User: What surface of the target does this binder cover?

Expert: The target is a DUF2203 domain-containing protein from Nitrospinota. The binder, a nanobody, covers a patch of helices and neighboring strands and loops. The structures and binding changes discussed here all come from computation, with no laboratory measurement.

User: Here are the sequences, numbered consecutively along each chain rather than by an antibody scheme.

Target: MVANKKFFTVTEANSLIPRLLIDIPKIQKLSERLETDFPDVAQARRNAHLNGGSMHGAEYLRVAKVFQSMIKDLEEKGCILKGIEHGLVDFLGLIEGREVYLCWKLPEQKIEFWHDINGGFAGRRKIQPGDIQEPEPE

Starting nanobody: QVQLVESGGGLVQPGRSLRLSCAASGYIIIRIYAAWYRQAPGKQRELVASITFFGSTNYADSVKGRFTISRDNGKNTVYLQMNSLKPEDTAVYYCNVGDRSYWGQGTQVTVSS

Here is the predicted structure of the unmutated complex.
Amino acid sequence: MVANKKFFTVTEANSLIPRLLIDIPKIQKLSERLETDFPDVAQARRNAHLNGGSMHGAEYLRVAKVFQSMIKDLEEKGCILKGIEHGLVDFLGLIEGREVYLCWKLPEQKIEFWHDINGGFAGRRKIQPGDIQEPEPE
Amino acid sequence: QVQLVESGGGLVQPGRSLRLSCAASGYIIIRIYAAWYRQAPGKQRELVASITFFGSTNYADSVKGRFTISRDNGKNTVYLQMNSLKPEDTAVYYCNVGDRSYWGQGTQVTVSS
Repeated sequence: MVANKKFFTVTEANSLIPRLLIDIPKIQKLSERLETDFPDVAQARRNAHLNGGSMHGAEYLRVAKVFQSMIKDLEEKGCILKGIEHGLVDFLGLIEGREVYLCWKLPEQKIEFWHDINGGFAGRRKIQPGDIQEPEPE
Repeated sequence: QVQLVESGGGLVQPGRSLRLSCAASGYIIIRIYAAWYRQAPGKQRELVASITFFGSTNYADSVKGRFTISRDNGKNTVYLQMNSLKPEDTAVYYCNVGDRSYWGQGTQVTVSS
């Protein structure tokens, strides 16, 4: 276990939700742009030996760089973006001493669900009142 | 639209190695979170390994130290290097990226004398 990352309480993860409500839709729009606005780049990547560079290649790289920068920012804050289409973000946390993912999905206003680390895309479970951990006093 | 093609499976003797590949076409950004799952006959599908965009990995205890997940941005491909294979690793291996519920046909790995 090299979990050198931050473990979130529900309260700590909730403090990031207002930013996610802003940033995840922007990431979704960039993702859609990369998918739809550069069809010759996507085709060229499938058959790289057949197609050289294009004028769209430079623009693709610039948009991709902004997209990657936003993902990097999320990961540095401890957010694990699991899915762009549905706006699915996990946070590493603890319930009864067990490592779990606290689970958020756009446009939920707060963390209400969790799932096992190894469960991945298994159904998430609702957080019970006894599961909530208070942050340490400042 | 994302299309996933798993490859690299086969029949091998215990102790040998295989490298599985998962090629994602059309959408490089869908590979922001990638995972390998496996399903043996009569068993539930289980997570084997996962990797985030910037390289955080997670492994099932049964494969830790033997398997390595990695990615190649230039080839839009995620790999699973499987060393020291055991009969209990026999399964169909599937890759999954993002929050999609689609699974490819998988690639069979059989470890037998």

Evaluate Ile29Tyr in the binder's CDR1.

Expert: It probably outperforms the start and becomes the working design. Ile29 rests against target Leu34, whereas Tyr29 has no lasting partner. The binder shifts: its Tyr27 leaves target Glu35, its Asp99 meets Leu88, and its Tyr102 hydrogen-bonds to Glu85. The benefit may come from this repositioning.

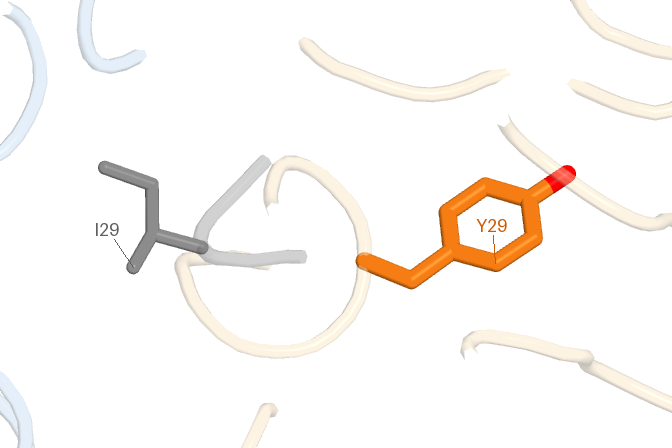
Ile29Tyr, with the old binder laid onto the new pose and no target residue near enough to draw; close-ups show old side chains gray, new ones orange and target residues blue. Each close-up shows one of several predicted models, with close polar atoms joined by dashes; the text counts only contacts that most of the models share.

User: Is Tyr33Asp in CDR1 with Thr52Trp in CDR2 an upgrade?

Expert: No, a large predicted downgrade, with no reliable placement on the target. In the working design, Tyr33 lies against target Ile80 and Lys82, and Thr52 hydrogen-bonds to target Glu75. Aspartate offers little nonpolar surface and tryptophan may crowd Glu75, so either could be responsible.

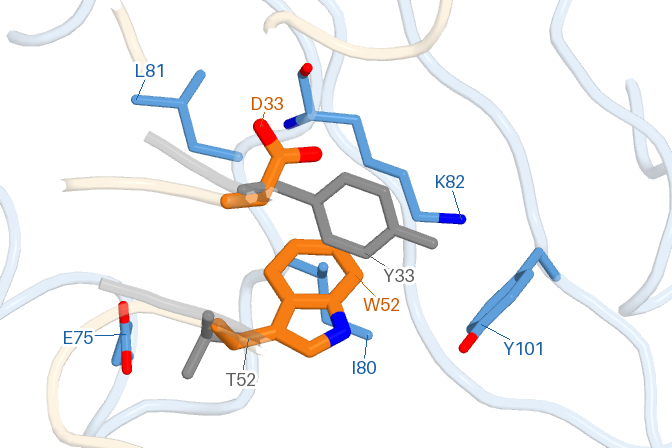
Tyr33Asp and Thr52Trp laid onto the earlier pose, with target Glu75, Ile80, Lys82 and neighbors.

User: What's Tyr33Arg alone likely to do to binding?

Expert: Likely diminish it sharply; the model finds no convincing complex. The tyrosine ring suits target Ile80 and the hydrocarbon stem of Lys82. Arginine presumably loses that fit while bringing a positive charge toward the lysine.

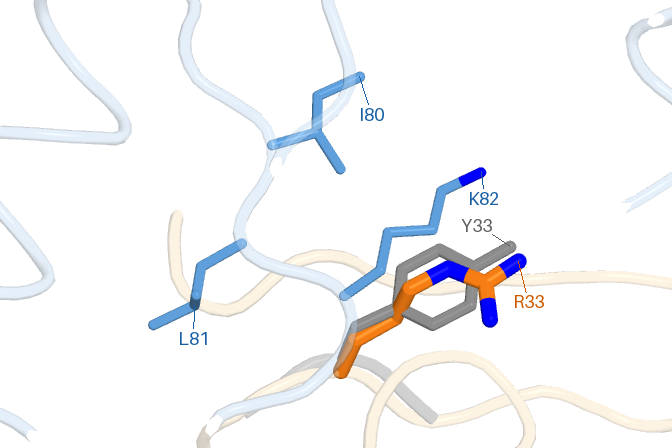
Tyr33Arg laid onto the earlier pose, with target Ile80, Leu81 and Lys82.

User: True or false: Thr52Tyr with Tyr102Arg in CDR3 binds less tightly than the working design.

Expert: True, far less tightly by prediction, and its position is uncertain. Both original residues hydrogen-bond to target glutamates, Thr52 to Glu75 and Tyr102 to Glu85. Arginine could in principle pair with glutamate, and tyrosine keeps a hydroxyl, but on a much longer side chain. Their effects cannot be separated here.

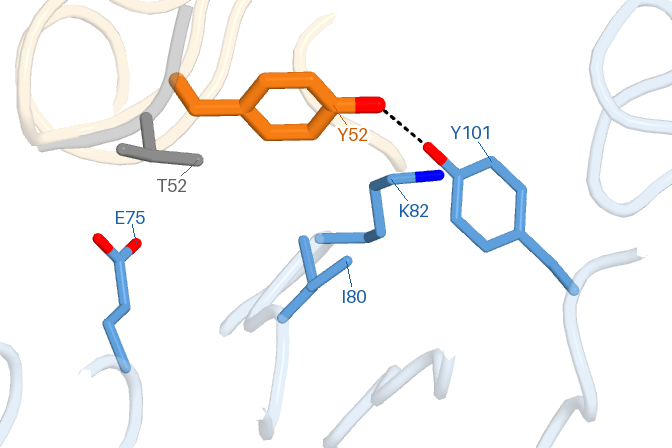
Thr52Tyr with target Glu75, Ile80, Lys82 and Tyr101.

User: Evaluate Phe54Pro in CDR2 with Ser101Gly in CDR3.

Expert: This variant probably falls far short, with no dependable binding arrangement. Phe54 covers target Gln68, Ile71, Lys72 and Glu75, and its backbone hydrogen-bonds to Glu75. Proline has neither the aromatic ring nor a backbone NH. Ser101 only grazes target His86, so I suspect the proline, although glycine could loosen CDR3.

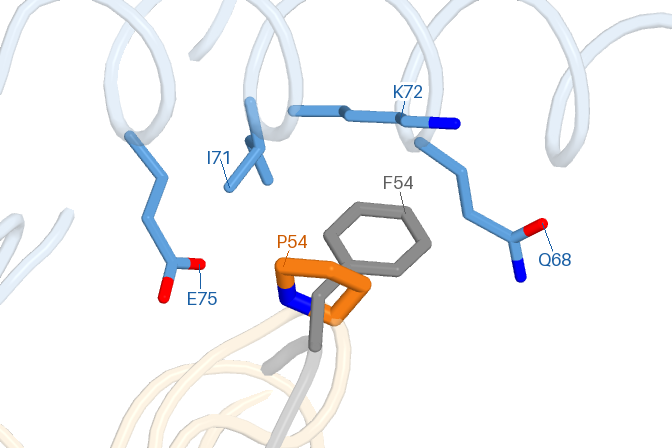
Phe54Pro with target Gln68, Ile71, Lys72 and Glu75.

User: Is Thr52Tyr with Asp99Gln in CDR3 an upgrade?

Expert: No, a steep predicted downgrade, again without a trustworthy pose. Asp99 touches target Leu88 and shares a backbone hydrogen bond with Lys82, which glutamine could also make. That suggests the trouble is replacing the small Glu75 partner at 52, though this pair cannot prove it.

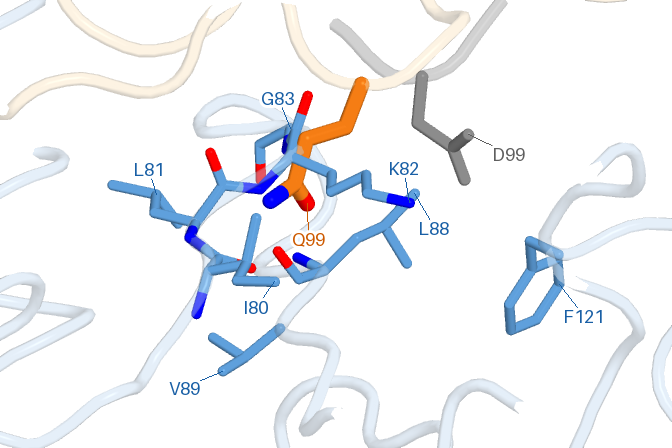
Asp99Gln laid onto the earlier pose, with target Lys82, Leu88 and neighbors.

User: What's Tyr33Ile with Asn58Gly in CDR2 likely to do?

Expert: Likely weaken binding greatly, leaving no credible docking. Asn58 only brushes target Tyr101 and Ile117. Isoleucine is hydrophobic, but may be too short to cover Ile80 and Lys82 as Tyr33 does. The glycine could also contribute.

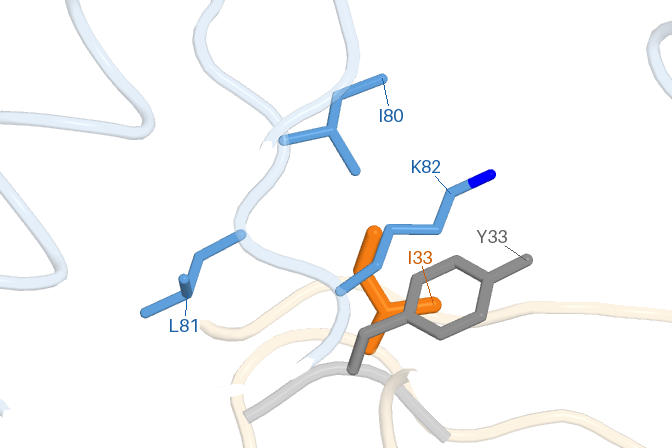
Tyr33Ile laid onto the earlier pose, with target Ile80, Leu81 and Lys82.

User: True or false: Tyr33Ile with Phe53Leu in CDR2 binds less tightly.

Expert: True, predicted binding is much weaker, and no pose is convincing. Phe53 sits against target Gln68 and Ile71, with a backbone hydrogen bond to Glu75. Leucine could keep that bond but offers less surface. Since Tyr33's ring goes too, leucine's own effect is unknown.

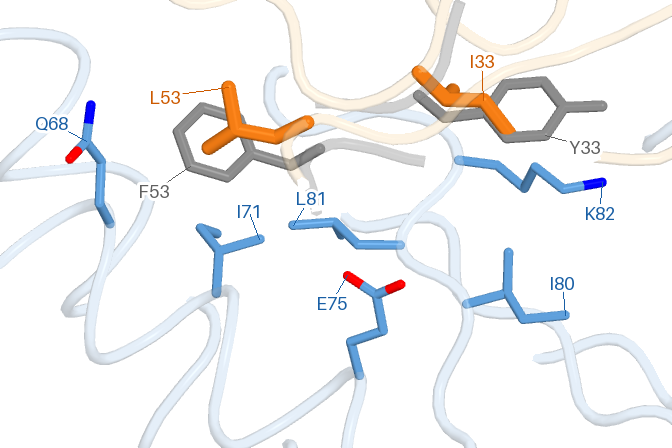
Tyr33Ile and Phe53Leu with target Gln68, Ile71, Ile80, Lys82 and neighbors.

User: Evaluate Gly98Asn with Asp99Gln, both in CDR3.

Expert: The pair probably outperforms the working design, and both are carried forward. Gly98 skims target Lys82 and Gly83; Asn98 also reaches Ile84, lightly. Gln99 keeps the backbone bond to Lys82 and now leans on that residue. The pose shifts, and binder Tyr102 loses its bond to Glu85. Longer, neutral side chains may fit this strand better, but neither earns the credit alone.

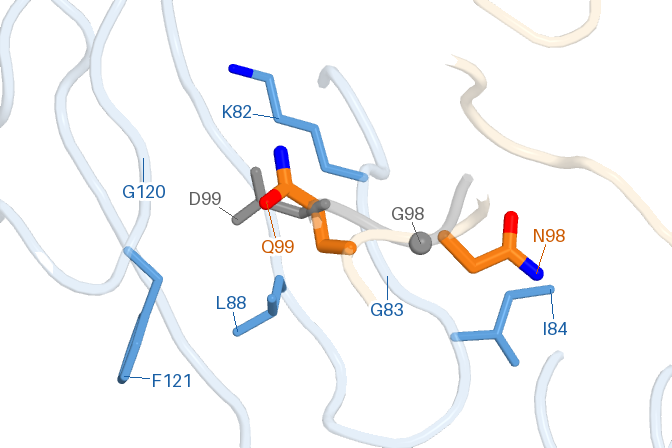
Gly98Asn and Asp99Gln with target Lys82, Gly83, Ile84, Leu88 and neighbors.

User: Is Asn98Ser an upgrade?

Expert: No, a predicted downgrade. Serine still brushes target Lys82 and Gly83 but no longer reaches Ile84, and the binder moves. Asparagine's extra length may matter, though such faint contacts are a thin explanation.

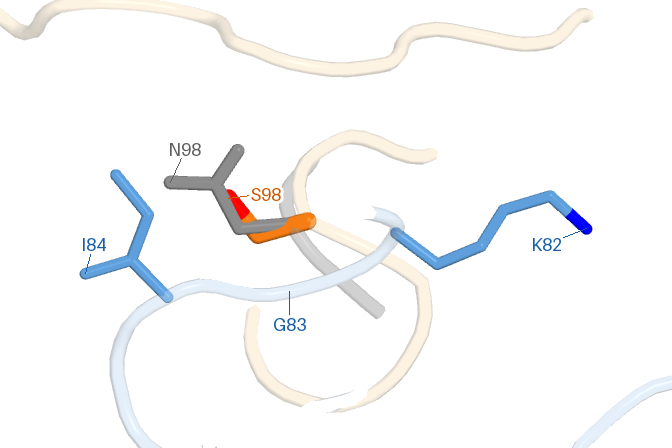
Asn98Ser with target Lys82, Gly83 and Ile84.

User: What's Tyr27Ile in CDR1 with Thr52Glu likely to do?

Expert: Likely reduce binding drastically; the model cannot place it reliably. Tyr27 now lies along target Arg45, where isoleucine would offer less reach. Glutamate at 52 would trade a hydrogen-bond donor for a negative charge beside target Glu75. Repulsion is plausible, but either replacement could hurt.

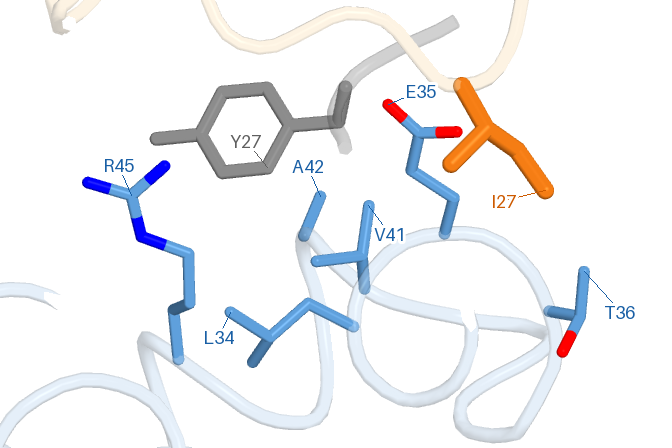
Tyr27Ile laid onto the earlier pose, with target Glu35, Arg45 and neighbors.

User: True or false: Ile28Val in CDR1 with Asn98Tyr binds less tightly.

Expert: True, according to the prediction. Ile28 has no consistent partner, while Val28, in a shifted pose, meets target Ser31, Leu34, Glu35 and Phe67 and bonds to Glu35 through its backbone. Tyr98 presses on target Lys82, but the light touches on Gly83 and Ile84 go, as does Gln99's packing against Lys82. The ring may displace its neighbor; added contacts need not mean a better design.

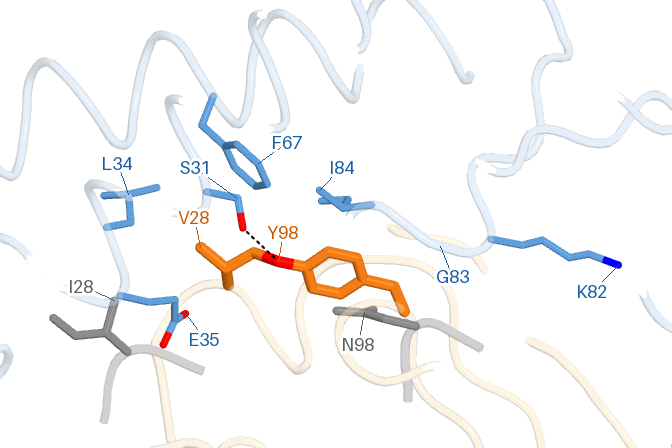
Ile28Val and Asn98Tyr with target Leu34, Glu35, Phe67, Lys82 and neighbors.

User: Evaluate Tyr59Phe in CDR2.

Expert: It probably matches the working design, which keeps Tyr59. Either ring only grazes target Asn118, so the hydroxyl seems to contribute little.

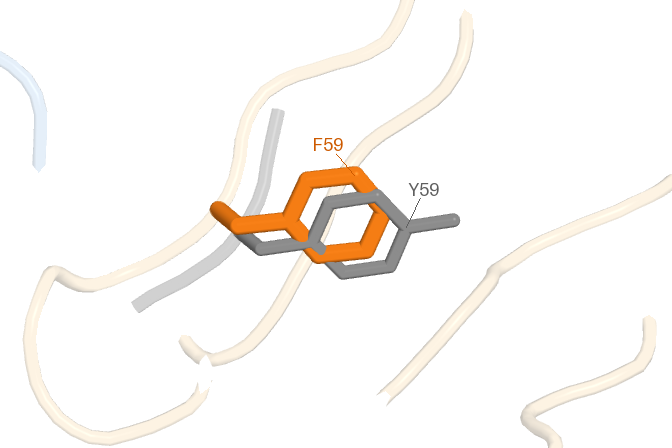
Tyr59Phe, with no target residue near enough to draw.

User: Is Arg31Ile in CDR1 with Phe53Tyr an upgrade?

Expert: Yes, a predicted upgrade, and both join the working design. Tyr53 keeps the contacts with target Gln68, Ile71 and Glu75, reaches Phe67, and adds a hydrogen bond to Gln68, as its hydroxyl would allow. Binder Ile30 gains a backbone bond to target Glu35, and framework Leu47 meets target Ile117. Neither residue at 31 holds a steady contact, but that replacement could help indirectly by reshaping CDR1.

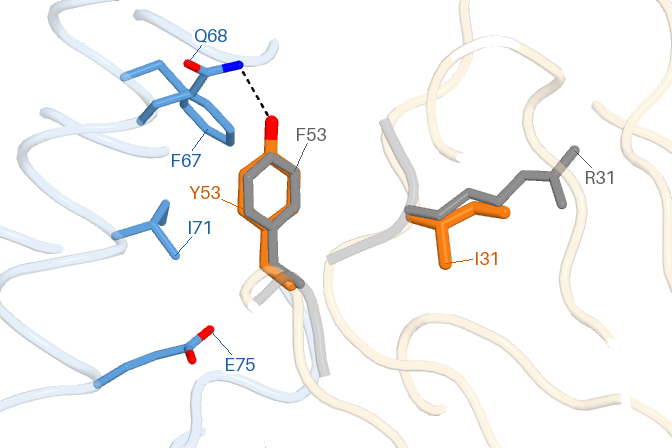
Arg31Ile and Phe53Tyr with target Phe67, Gln68, Ile71 and Glu75.

User: What's Phe54Ser with Gln99Asp likely to do?

Expert: Likely diminish binding. Ser54 keeps the backbone bond to target Glu75 and adds another, but gives up the ring's coverage of the helix. Asp99 still touches target Lys82 and bonds to Phe121's backbone, yet loses Leu88 and the backbone bond to Lys82. Binder Ile30 loses its Glu35 bond and Ser31 contact, while Ile32 trades Lys82 for Phe67. The new polar contacts apparently fail to cover these losses.

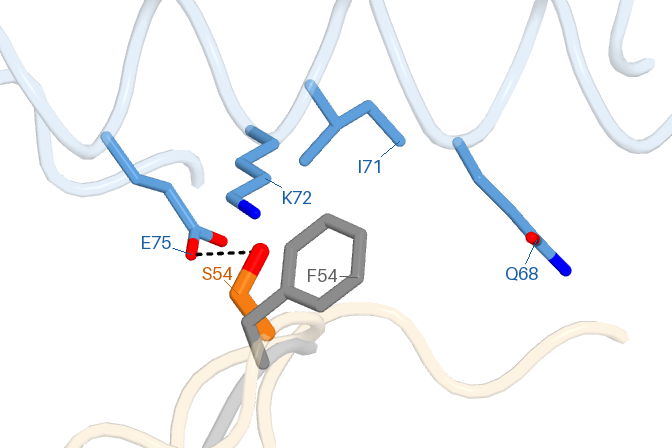
Phe54Ser with target Gln68, Ile71, Lys72 and Glu75.

User: Which design is best overall?

Expert: The one carrying Ile29Tyr, Arg31Ile, Phe53Tyr, Gly98Asn and Asp99Gln. It is predicted to bind far better than the start, with a confidently modelled interface.

Its sequence: QVQLVESGGGLVQPGRSLRLSCAASGYIYIIIYAAWYRQAPGKQRELVASITYFGSTNYADSVKGRFTISRDNGKNTVYLQMNSLKPEDTAVYYCNVNQRSYWGQGTQVTVSS

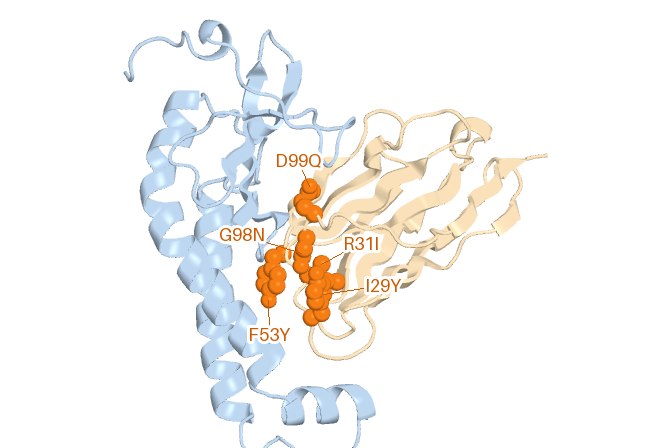
The final complex, with the target pale blue, the binder pale orange and side chains that differ from the start as orange spheres.

User: What does this target want from a binder?

Expert: The predictions favor aromatic rings at binder positions 53 and 54, over the target helix from Phe67 to Glu75, with their backbones and a small hydroxyl side chain at 52 bonding to Glu75. Along the target's strand, they favor Tyr33 against Ile80 and Lys82, and neutral amides at 98 and 99 with the backbone bond to Lys82 intact. Hydrophobic Ile28, Ile30 and Ile32 cover further nonpolar surface, and framework Leu47 meets target Ile117 and Asn118.

They argue against arginine at 33 and serine at 98, each tried alone. More tentatively, since these came in pairs, they disfavor bulky or acidic residues at 52, aspartate or isoleucine at 33, tyrosine at 98, and losing the ring at 54.